Fitting a nanobody to an exonuclease domain-containing protein from Rhizoctonia solani

This site posed a problem of mixed chemistry: a helix and its neighbouring loops and strands presented hydrophobic side chains among charges of both signs. A binder had to cover the former without stranding the latter away from water. Every structure and binding outcome described here was computed rather than measured.

The target sequence was: MHPYSAASTSLIPSKTPLAVPPKYYSPERYRGLSCLAVGAGAGGSVNMLAKVIIVDYWGNAMLDTFVRPTEPVIDYRTAQTKITDEDLDGPQALPFAIVQARVIELISGYIIIGHSLWNDLSVLGIG

The starting nanobody was: DVQLQASGGGSVQAGGSLRLSCVASQNISRLPDVGWYRQVPGSQRERVALIFKDMIDYAGSVEGRFTISRDNAKNSIYLQMNNLKPEDSAVYYCRAAKERSYWGQGTQVTVSS

Numbering runs sequentially along each chain rather than by an antibody convention. In each round, a script made substitutions in the template, the best design so far.

Round 1 made Asp57Leu in the binder's CDR2, where the aspartate had formed a salt bridge with target Arg68 and rested against Pro95. The predicted interaction was undermined, and no reliable pose emerged. Leucine is similar in shape but uncharged, so the loss of the ion pair was the likely cause.

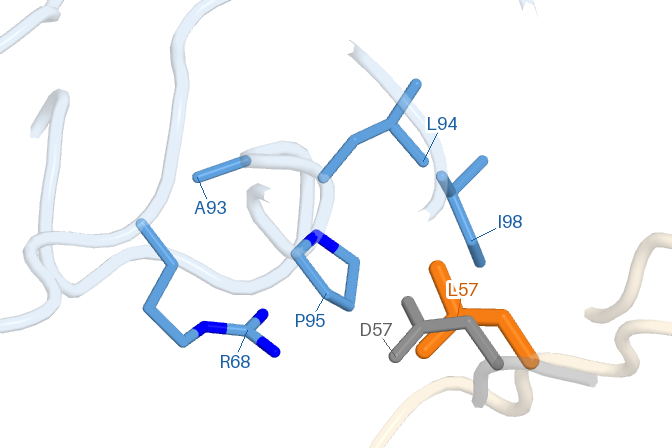
Asp57Leu near target Arg68 and Pro95, with the old side chain gray, the new one orange and target residues blue. Dashes in these pictures mark polar contacts in a single prediction; the text follows the consensus of the predictions, so the two can differ.

Round 2 combined Asp33Glu, Phe52Trp, Asp57Leu and Ala59Ser. Asp33, in CDR1, had paired with target Arg102, Phe52 in CDR2 had covered Ala101 and Arg102 on the helix, and Asp57 had held Arg68; Ala59 had no steady partner. Predicted binding was greatly reduced, with no dependable pose. Removing the charge at 57 probably contributed again, but the shares could not be separated.

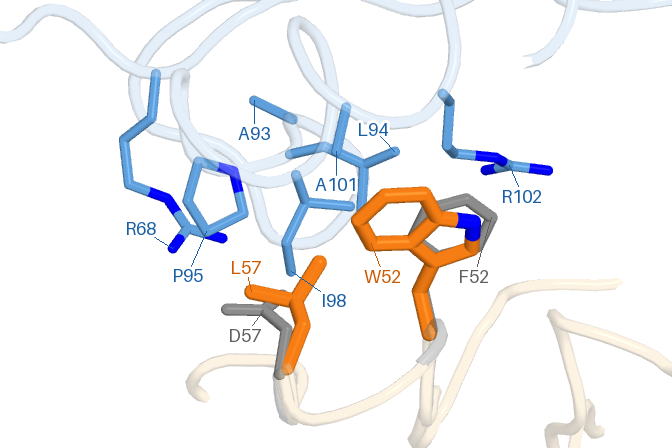
Phe52Trp and Asp57Leu, overlaid on the template's pose, near target Arg68, Ile98 and Arg102.

Round 3 introduced Asp33Tyr, Leu50Met, Lys53Arg and Met55Tyr. Besides the Asp33 salt bridge, these positions had supplied Leu50 against target Ile98, Lys53 paired with Glu105, and Met55 over Ala97 and Ile98. The variant was computed to be far weaker than the template and could not be placed with confidence. Lost charge or crowding over the helix might have been responsible.

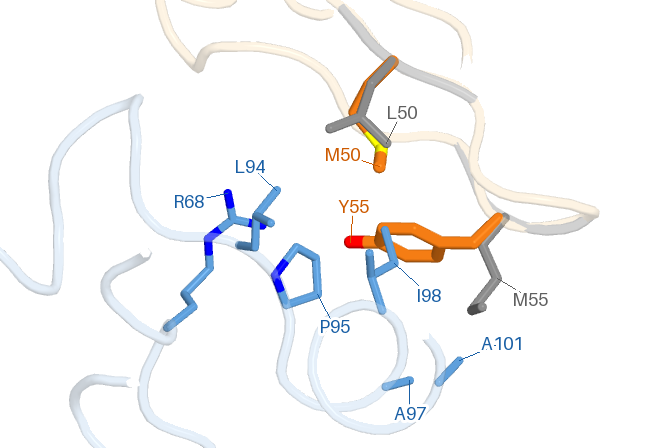
Met55Tyr and Leu50Met, overlaid on the template's pose, near target Ala97 and Ile98.

Round 4 applied Asp33Lys and Phe52Gly to two binder residues that had touched target Arg102. With these in place, the modelled target was engaged far worse, and the pose was uncertain. Lysine would bring like charges together, while glycine would leave the helix uncovered.

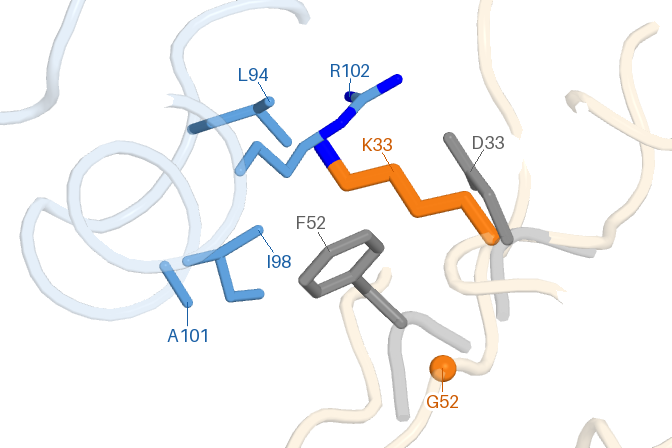
Phe52Gly and Asp33Lys, overlaid on the template's pose, near target Ala101 and Arg102.

Round 5 made Asp33Glu, Leu50Arg, Phe52Leu and Asp57Tyr, altering the partners of target Arg102, Ile98, Ala101 and Arg68. Predicted binding was severely impaired, and no convincing complex formed. Plausible costs included a charge beside hydrophobic Ile98, the missing ring and an unpaired Arg68.

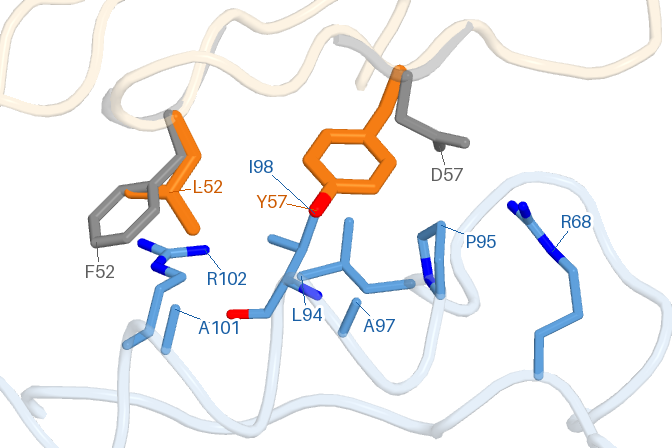
Asp57Tyr and Phe52Leu, overlaid on the template's pose, near target Arg68, Ile98 and Ala101.

Round 6 made Glu99Asp in CDR3, where the glutamate had paired with target Arg31 and touched Met62, both on strands. Predicted affinity climbed, and the variant became the template. Aspartate kept both contacts, so these did not explain the gain; perhaps the shorter side chain gave up less freedom on binding.

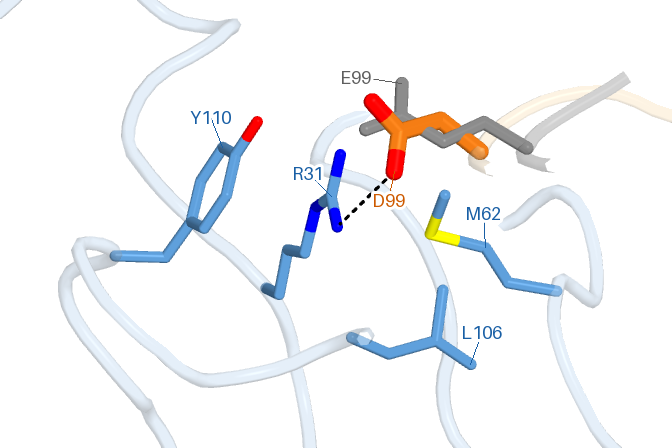
Glu99Asp near target Arg31 and Met62.

Round 7 tested Asp33Glu alone, lengthening the acid paired with target Arg102. The computed interaction was essentially undisturbed, and the template was retained. Glutamate kept the salt bridge and added some packing against the arginine. Either acid apparently served, making this substitution an unlikely culprit in rounds 2 and 5.

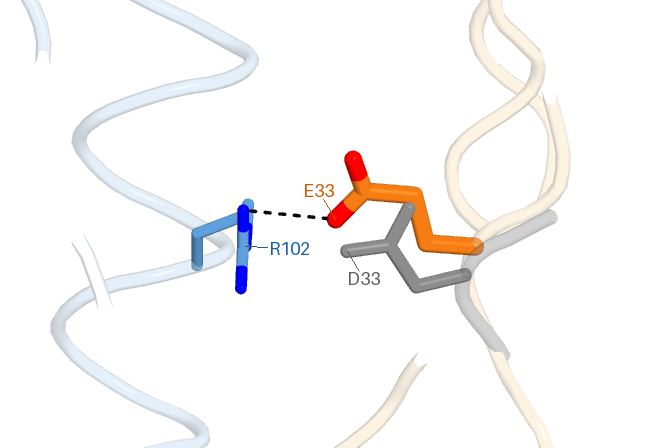
Asp33Glu beside target Arg102.

Round 8 combined Ser29Pro, Lys53Asn, Met55Leu and Asp99Asn. Ser29 had made no steady contact, Lys53 and Asp99 had paired with target Glu105 and Arg31, and Met55 had covered Ala97 and Ile98. Predicted binding fell sharply. Leu55 preserved the packing and Pro29 stayed clear of the target, but Asn53 lost its partner and Asn99 kept only a hydrogen bond to Arg31. Losing two salt bridges was the likeliest explanation.

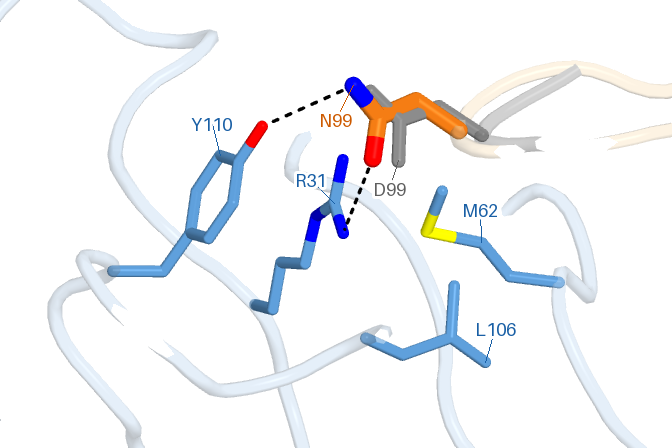
Asp99Asn near target Arg31 and Met62.

Round 9 made Arg100Tyr and Ser101Ala in CDR3, where neither residue had held a steady contact. The variant was predicted to be stronger and became the template. Tyr100 hydrogen-bonded to target Asp56 and lay against both Asp56 and Met62, while Ala101 of the binder found no partner. A main-chain hydrogen bond to target Gln92 also passed from framework Arg47 to Arg45. Tyrosine's ring and hydroxyl suited this mixed patch, although the two substitutions were not tested apart.

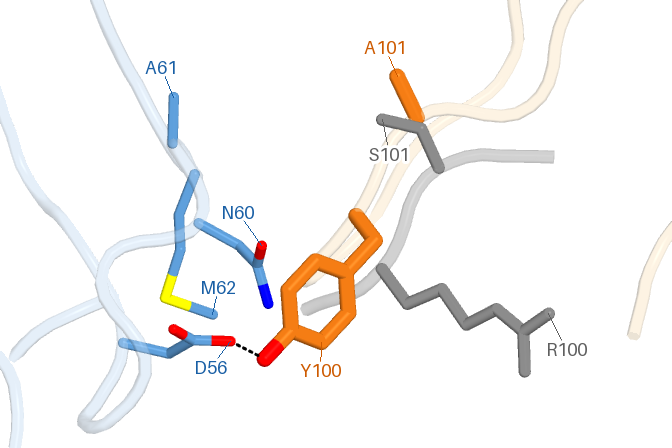
Arg100Tyr and Ser101Ala near target Asp56 and Met62.

Round 10 introduced Asp33His and Leu50Gln. Asp33 had paired with target Arg102, and Leu50 now touched Leu94 as well as Ile98. Modelled engagement was much worse than the template's, without a trustworthy pose. Histidine could not supply the negative charge, and glutamine put a polar group on a hydrophobic patch; either could have mattered.

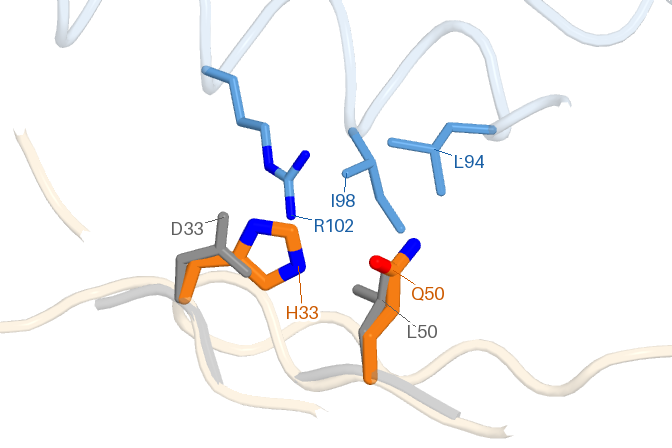
Leu50Gln and Asp33His, overlaid on the template's pose, near target Leu94, Ile98 and Arg102.

Round 11 tested Phe52Leu alone, replacing the ring over target Ala101 and Arg102. Predicted binding was heavily impaired, and the placement became unreliable. Hydrophobicity alone seemed insufficient: a broad, flat ring probably fitted the helix and the arginine in a way leucine could not.

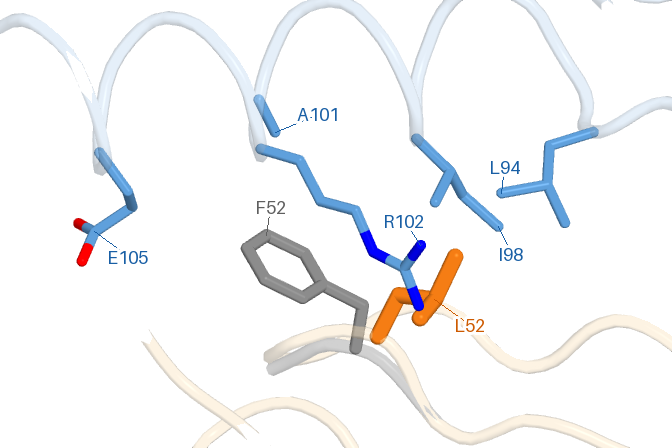
Phe52Leu, overlaid on the template's pose, near target Ile98, Ala101 and Arg102.

Round 12 made Tyr100Pro, replacing the binder's contact with target Asp56 and Met62. Expected affinity dropped steeply, leaving no secure pose. Earlier designs had docked without any steady contact here, so proline probably did more than remove one, perhaps distorting CDR3 beside Asp99.

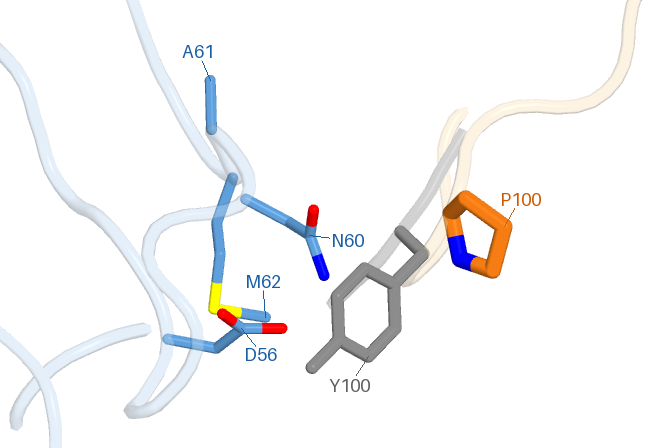
Tyr100Pro near target Asp56 and Met62.

Round 13 made Phe52Gln, again at the ring covering target Ala101 and Arg102. The predicted interaction was badly undermined, and no pose was well supported. Like leucine, glutamine lacked the aromatic face that this spot appeared to need.

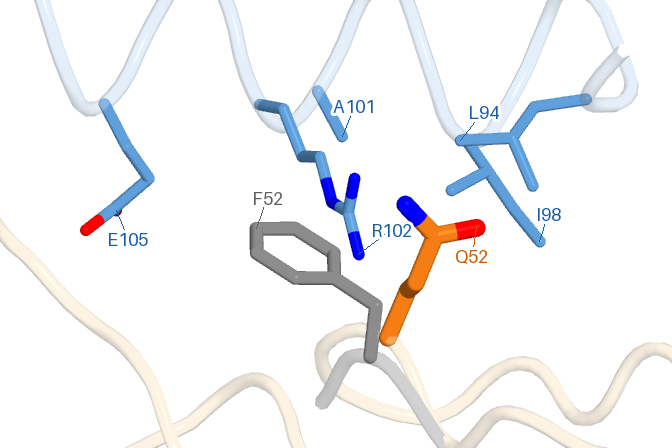
Phe52Gln, overlaid on the template's pose, near target Ala101, Arg102 and Glu105.

Round 14 paired Asp33Glu with Phe52Ala, changing two neighbours of target Arg102. Computed binding was greatly reduced, with the pose left in doubt. Because Asp33Glu alone had been neutral, the loss pointed to the missing ring.

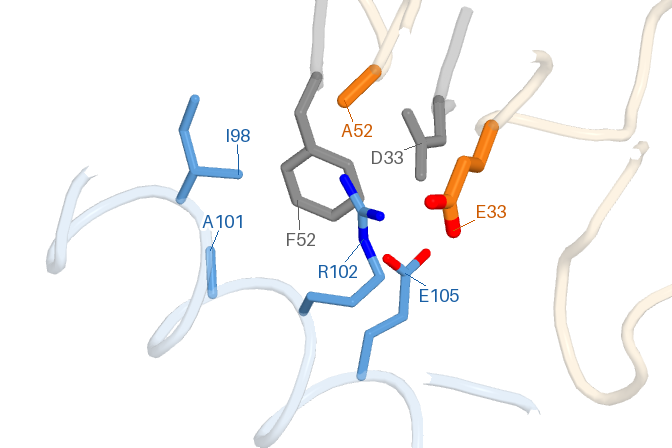
Asp33Glu and Phe52Ala near target Ala101 and Arg102.

Round 15 combined Asp33Arg, Leu50Ile, Asp57Ala and Tyr100Asn. The old residues had met target Arg102, Leu94 and Ile98, Arg68 and Pro95, and Asp56 and Met62, respectively. The variant was predicted to be far weaker and had no credible pose. Two acids were gone and an arginine would face Arg102, which probably obscured any effect of the milder Leu50Ile.

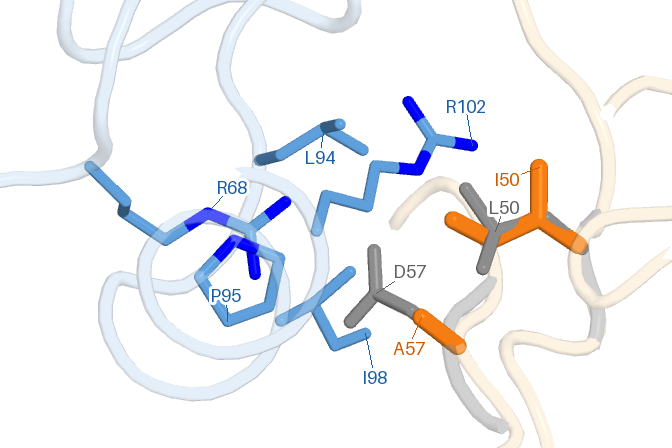
Asp57Ala and Leu50Ile, overlaid on the template's pose, near target Arg68, Leu94 and Ile98.

Round 16 made Leu31Tyr, Pro32His and Asp33Glu in CDR1, with Lys98Arg in CDR3. Leu31 and Pro32 had no steady contacts, Asp33 had paired with target Arg102, and Lys98 had only grazed Leu106. The modelled target was engaged better, and all four were carried forward. His32 hydrogen-bonded to and leaned on target Glu105, Glu33 kept the salt bridge, and the main chain of Arg98 hydrogen-bonded to Arg102; Tyr31 made no steady contact. Phe52 also reached Glu105, Leu50 lost Leu94, and binder Arg95 no longer sat close to the like-charged Arg102. A better polar fit along the helix plausibly explained the gain, but no single substitution could be credited.

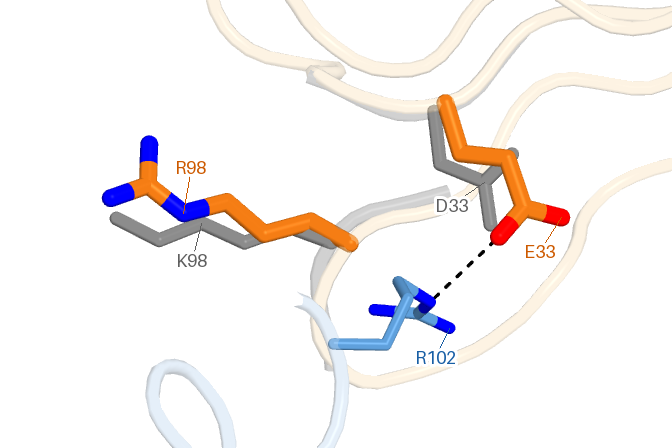
Lys98Arg and Asp33Glu beside target Arg102.

This variant was the best overall, combining the substitutions of rounds 6, 9 and 16. It was predicted to bind far better than the starting nanobody, with a confidently modelled interface.

Its sequence was: DVQLQASGGGSVQAGGSLRLSCVASQNISRYHEVGWYRQVPGSQRERVALIFKDMIDYAGSVEGRFTISRDNAKNSIYLQMNNLKPEDSAVYYCRAARDYAYWGQGTQVTVSS

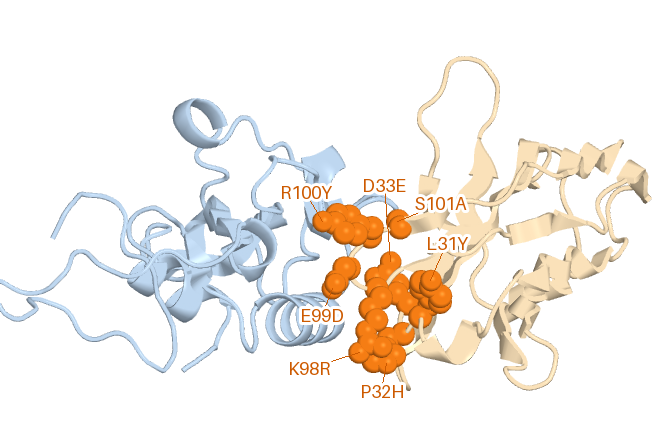
The final complex, with the target pale blue, the binder pale orange and side chains that differ from the start as orange spheres.

The predictions favored a hydrophobic centre surrounded by matched charges. On the binder, Phe52 covered the target helix around Ala101 and Arg102, with nonpolar Leu50 and Met55 beside it on Ile98. Acids met three target arginines: Asp or Glu at 33 for Arg102, Asp57 for Arg68, and Asp rather than Glu at 99 for Arg31. The best design also offered Lys53 and His32 to target Glu105, and Tyr100 to Asp56 and Met62, although their contributions were less cleanly isolated. The clearest changes to avoid were removing the ring at 52, replacing the acid at 57 with a hydrophobic residue and placing proline at 100. Combined substitutions also argued against neutralizing or reversing the other paired charges, or putting polar side chains against Ile98.